Engineer: The target is an ASCH domain-containing protein from Negativicutes.

Target sequence: MMSLNFQAPKHEKLLMARKKNCTVRLGDVRKQYPESSIVWITTGKKYDVKKRLYTAFIDKVRVKKFSELTSADLGHQNPEIDTIEGLRLDFEEIYKRRITLDDIVTVIYFSEVL

Starting nanobody sequence: DVQLVESGGGLVNPGGSLRLSCAASGRTFSIFLYGWFRQAPGKEREFVVAIIDSGRTFDAVSLEGRFTISRDNAKNTVYLQINSLRPEDTAVYYCASVNEVEPMNLKDTGDYDYWGQGTLVTVSS

How does the binder sit?

Analyst: Every structure and effect here comes from prediction, with no experiment to confirm it. Numbering runs sequentially along each chain, without an antibody scheme.

In the binder's CDR3, Met104 and Leu106 form backbone hydrogen bonds with Ile38 and Ser36 of a target strand. Pro103 rests against target Met1 and Trp40, and Val101 against target Thr55. Leu106 joins Ile52 and Phe58 of CDR2 around target Phe57. Arg56 forms a salt bridge with target Asp59 and a hydrogen bond with target Ser111, while Phe32 of CDR1 meets target Ile38 and Val113. This is our first working design.

Engineer: Were it to carry Asp53Glu, Arg56His and Phe58Trp, how would it fare?

Analyst: Likely worse, with no reliable pose. Asp53 has no steady contact to lose, but histidine probably cannot reproduce arginine's links to target Asp59 and Ser111, and tryptophan changes the ring against target Phe57. Their effects cannot be separated here.

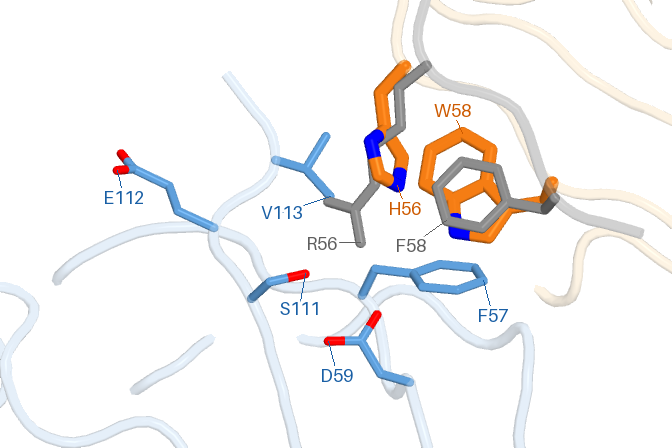
Arg56His and Phe58Trp, old side chains gray and new ones orange, with target Phe57, Asp59, Ser111, Glu112 and Val113 in blue. Throughout, dashed lines are the polar contacts of just the one model drawn; the discussion ignores those that don't recur across predictions.

Engineer: Should the variant with Val101Leu and Met104Phe bind worse than the working design?

Analyst: Yes, it is predicted to. Both mutations enlarge hydrophobic side chains, which face target Thr55 and Ile38 respectively, but the variant's placement is too uncertain to reveal a cause.

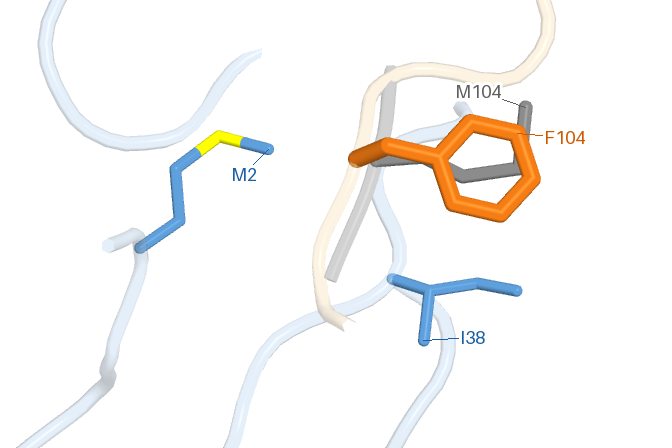
Met104Phe with target Met2 and Ile38.

Engineer: Do Arg56Phe, Pro103Val and Leu106His sacrifice binding strength?

Analyst: Yes, predicted strength falls, and no clear pose emerges. Phenylalanine cannot keep the salt bridge, valine reshapes the contact with target Met1 and Trp40, and histidine brings polarity toward target Ile38 and Phe57. Any could contribute.

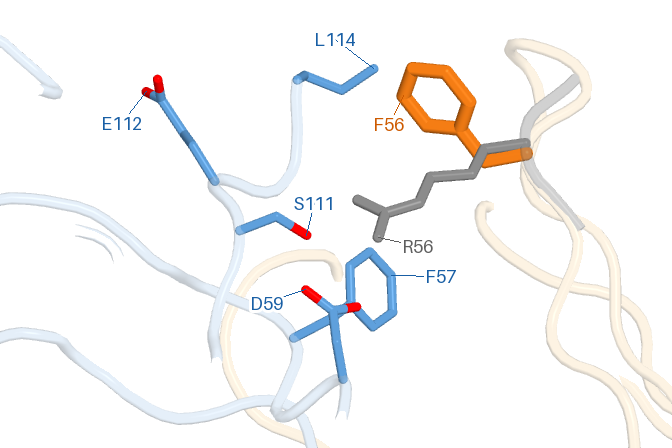
Arg56Phe laid onto the earlier pose, with target Phe57, Asp59, Ser111, Glu112 and Leu114.

Engineer: True or false: Phe58Trp with Pro103Gly would favor binding.

Analyst: True, as predicted, and both enter the working design. Trp58 keeps the contact with target Phe57. Gly103 trades proline's packing for a backbone hydrogen bond to target Ile38, plausibly because glycine has the flexibility and amide hydrogen that proline lacks.

Elsewhere, Ile52 gains target Val113, Glu102 gains target Trp40, Val101 shifts from target Thr55 to Ile38, and Phe32 loses its packing. This variant alone cannot apportion the credit.

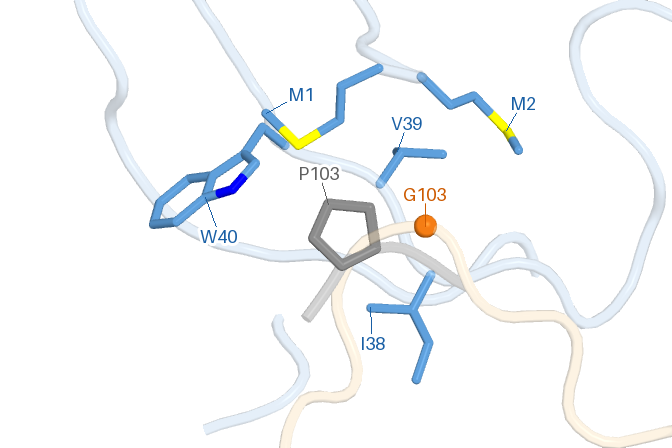
Pro103Gly with target Met1, Met2, Ile38, Val39 and Trp40.

Engineer: What is the expected effect of Ser54Pro?

Analyst: It is expected to diminish binding greatly. Serine only grazes target Val113 and Leu114, yet the variant has no dependable pose. Proline's constrained backbone may distort CDR2.

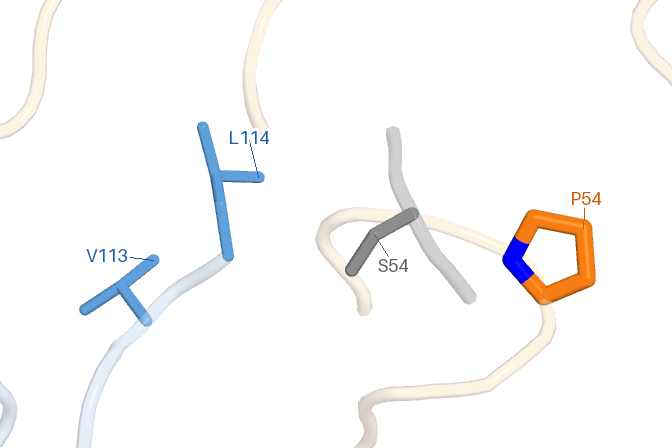
Ser54Pro laid onto the earlier pose, with target Val113 and Leu114.

Engineer: How would the binder fare with Arg56Tyr, Gly103Asp and Leu106Phe?

Analyst: Likely far worse, with its placement unresolved. Arg56 bonds to target Asp59, Ser111 and Glu112, while Gly103 and Leu106 pair with the target strand, so both attachments may be disturbed.

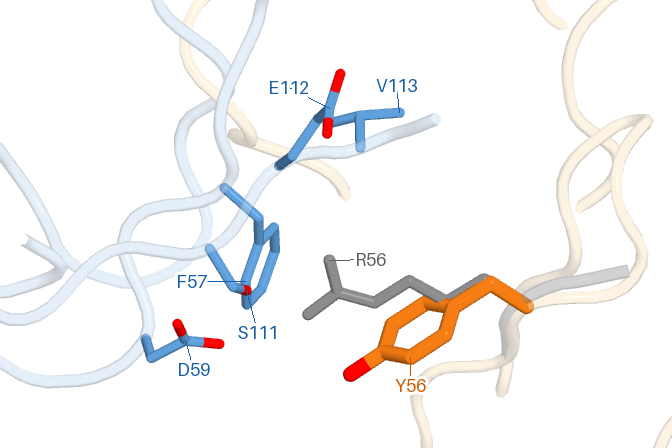
Arg56Tyr laid onto the earlier pose, with target Phe57, Asp59, Ser111, Glu112 and Val113.

Engineer: Should the Trp58Val variant bind worse?

Analyst: Yes, far worse in the prediction, which finds no convincing pose. A short, branched valine probably cannot cover target Phe57 as tryptophan's broad ring does.

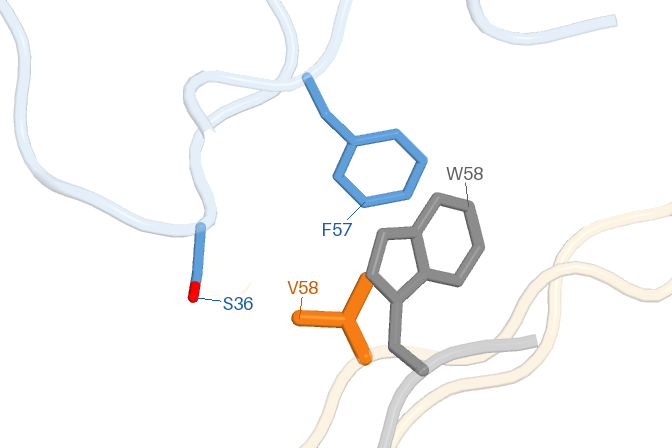
Trp58Val with target Ser36 and Phe57.

Engineer: Does Ser54Met sacrifice strength?

Analyst: Yes, predicted strength drops sharply, and the pose becomes uncertain. A long nonpolar side chain may not fit where serine just brushes target Val113 and Leu114.

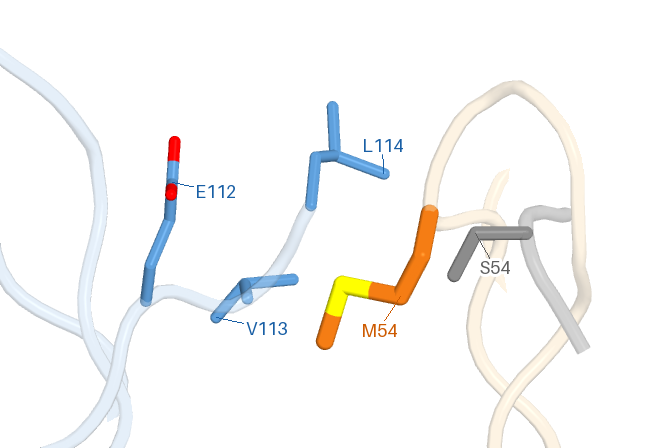
Ser54Met laid onto the earlier pose, with target Glu112, Val113 and Leu114.

Engineer: True or false: Glu102Gly would favor binding.

Analyst: True in the prediction, so it is carried forward. Glutamate's packing against target Trp40 gives way to faint contact with Ile38 and Trp40. Val101 moves from target Ile38 onto Trp40, Phe32 regains target Ile38, and Arg56 loses its salt bridge. Glycine may let the loop settle more comfortably, outweighing those losses.

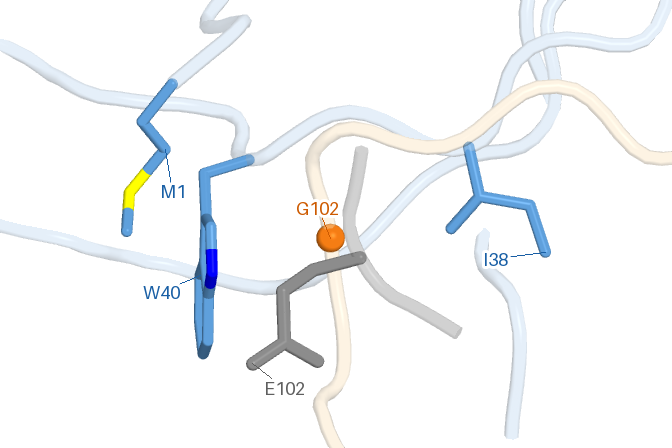
Glu102Gly with target Met1, Ile38 and Trp40.

Engineer: What effect is expected from Ser54Asn?

Analyst: It is expected to enhance binding, and it joins the working design. Where serine only skims target Leu114, asparagine hydrogen bonds to the backbone of target Val113. Its amide seems to offer reach that serine lacks and polarity that proline and methionine lack.

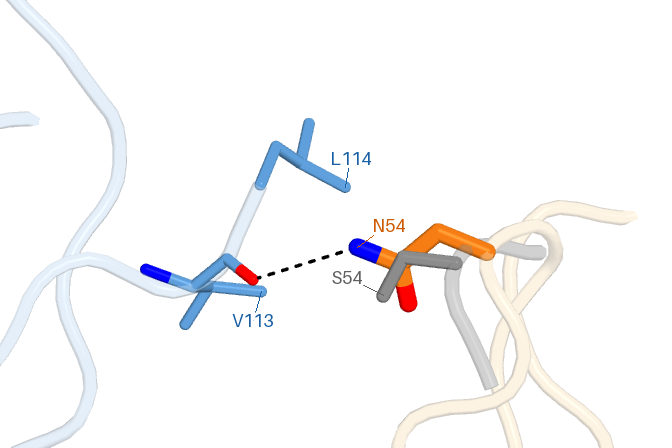
Ser54Asn with target Val113 and Leu114.

Engineer: Were the binder to carry Gly103Phe, how would it fare?

Analyst: Likely far worse. The ring lies against target Met2 and Val39, and Met104 gains packing against target Ile38, but position 103 loses its backbone bond to Ile38. That bond apparently matters more than the added hydrophobic contact.

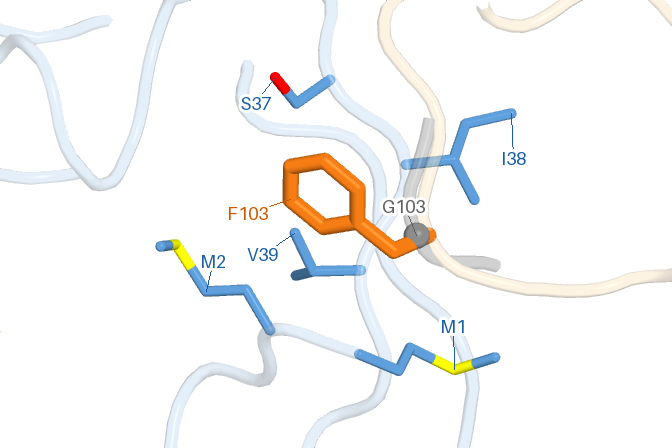
Gly103Phe with target Met1, Met2, Ser37, Ile38 and Val39.

Engineer: Should Leu33Phe with Leu106Phe bind worse?

Analyst: Yes, predicted binding is much weaker, without a trustworthy pose. Leu33 hardly reaches target Ile38, while Leu106 bonds to target Ser36 and leans on Phe57. Either new ring could crowd the interface.

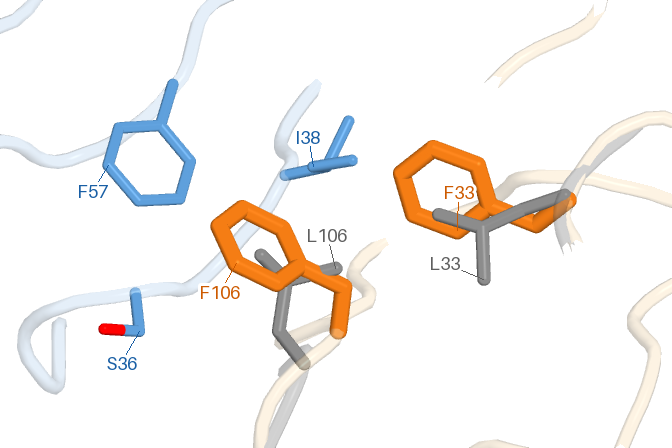
Leu106Phe and Leu33Phe laid onto the earlier pose, with target Ser36, Ile38 and Phe57.

Engineer: Do Glu100Trp, Met104His and Leu106Thr cost binding strength?

Analyst: Yes, a large loss is predicted, and the binder cannot be placed reliably. Glu100 has no stable contact, whereas the other two pair with target Ile38 and Ser36. More polar side chains may suit that largely hydrophobic surface poorly, though no mutation is isolated.

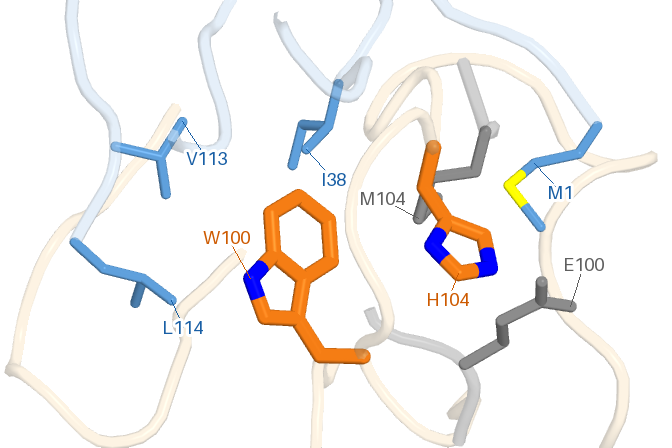
Met104His and Glu100Trp laid onto the earlier pose, with target Met1, Ile38, Val113 and Leu114.

Engineer: True or false: Trp58Phe would favor binding.

Analyst: False; it is predicted to disfavor it. Tryptophan now spans target Phe57 and Val113, while phenylalanine reaches only Phe57. With valine's larger loss, this suggests that a broad aromatic surface matters here.

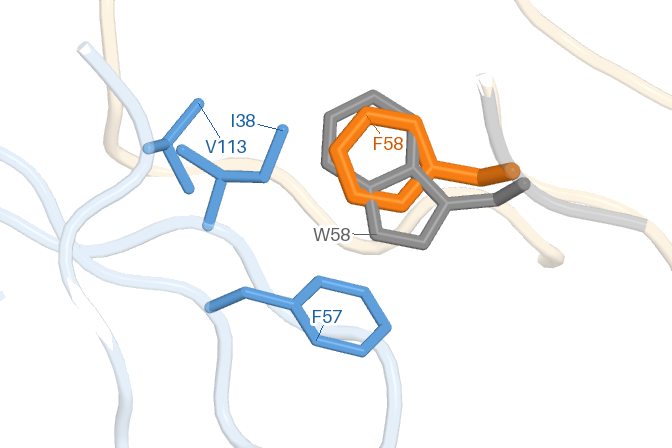
Trp58Phe with target Ile38, Phe57 and Val113.

Engineer: What is Val101Thr expected to do?

Analyst: It is expected to diminish binding. Val101's backbone hydrogen bond to target Trp40 gives way to glancing contacts with target Ile38, Trp40 and Thr55. Threonine has a similar shape, so its hydroxyl may be what fits poorly.

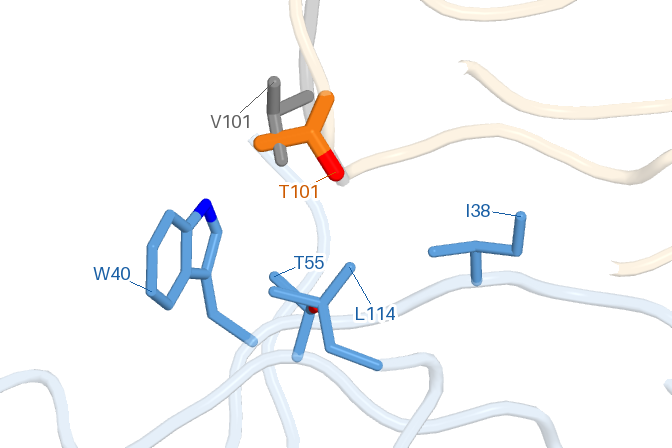
Val101Thr with target Ile38, Trp40, Thr55 and Leu114.

Engineer: How would Glu100Asp fare against the working design?

Analyst: Likely far worse. Neither residue holds a steady contact with the target, so the contacts do not explain it.

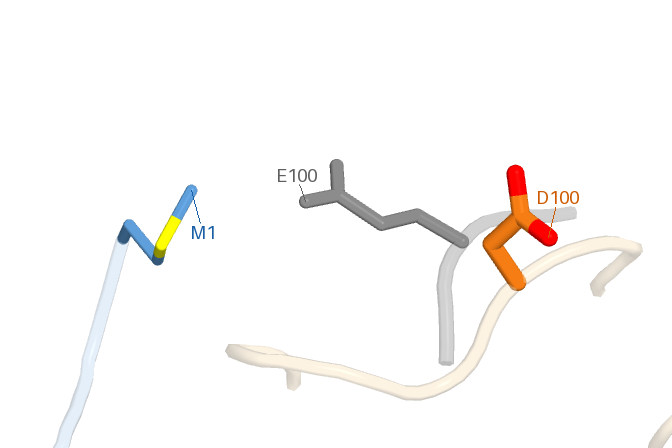
Glu100Asp with target Met1.

Engineer: Should the variant with Glu100Lys, Met104Phe and Gly110Asp bind worse?

Analyst: No, it is predicted to bind better, and all three are kept. Phe104 retains the backbone bond to target Ile38 and adds packing against it, and Trp58 now reaches Ile38 too. Positions 100 and 110 have no steady target contact before or after. The ring is a plausible contributor, but it is not isolated, and Met104Phe also appears in the earlier losing pair with Val101Leu.

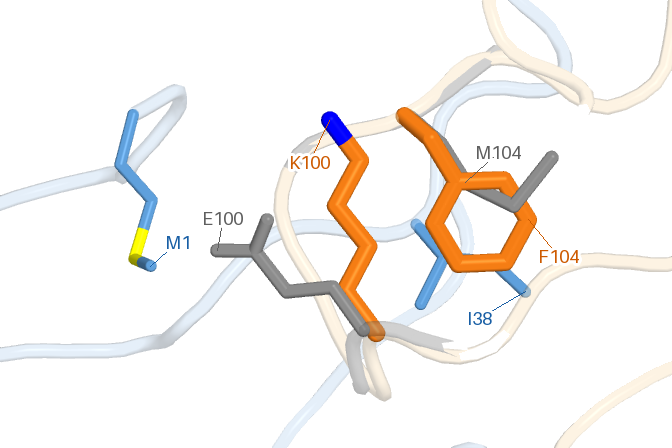
Met104Phe and Glu100Lys with target Met1 and Ile38.

Engineer: Does Val101Leu alone sacrifice strength?

Analyst: No, predicted strength is about the same. Both side chains rest against target Trp40, which seems to accept either. The working design keeps valine.

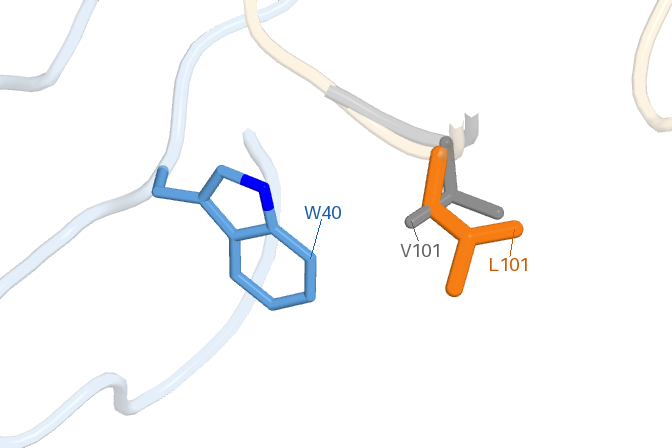
Val101Leu with target Trp40.

Engineer: Which design is best overall?

Analyst: The one carrying Ser54Asn, Phe58Trp, Glu100Lys, Glu102Gly, Pro103Gly, Met104Phe and Gly110Asp. It is predicted to bind far better than the start, with a confidently modelled interface.

Final sequence: DVQLVESGGGLVNPGGSLRLSCAASGRTFSIFLYGWFRQAPGKEREFVVAIIDNGRTWDAVSLEGRFTISRDNAKNTVYLQINSLRPEDTAVYYCASVNKVGGFNLKDTDDYDYWGQGTLVTVSS

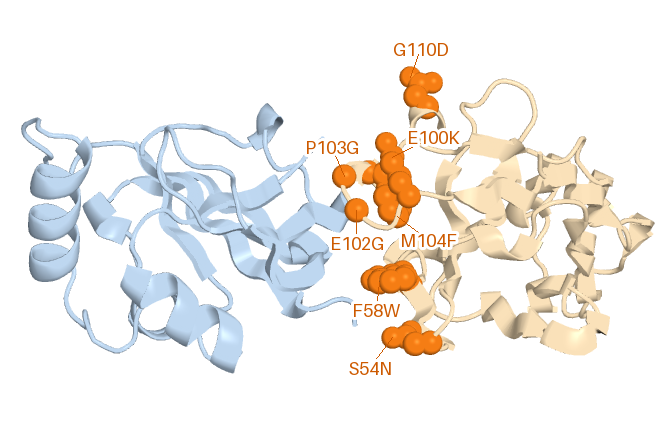
The final complex, target pale blue and binder pale orange, with side chains that differ from the start as orange spheres.

Engineer: What does this target want from a binder?

Analyst: The predictions favor a CDR3 that pairs backbone to backbone with the target strand, Gly103 and Phe104 with Ile38, and Leu106 with Ser36. Alongside, Asn105 hydrogen bonds to target Glu35 and Ser37, and Lys107 lies against target Ser36. They also favor glycine at 102, valine or leucine at 101 against target Trp40, and tryptophan at 58 over target Ile38 and Phe57.

Near the target's C-terminus, Arg56 bonds to the backbone of target Glu112, while its original salt bridge appears dispensable. Asparagine is preferred at binder position 54, although its hydrogen bond is not among the final design's main contacts.

In the binder, the predictions argue against proline or methionine at 54, smaller side chains at 58, aspartate at 100, threonine at 101 and bulk at 103. Every variant replacing Arg56 or Leu106 also fares worse, but always alongside other mutations, so the case for keeping those two is less direct.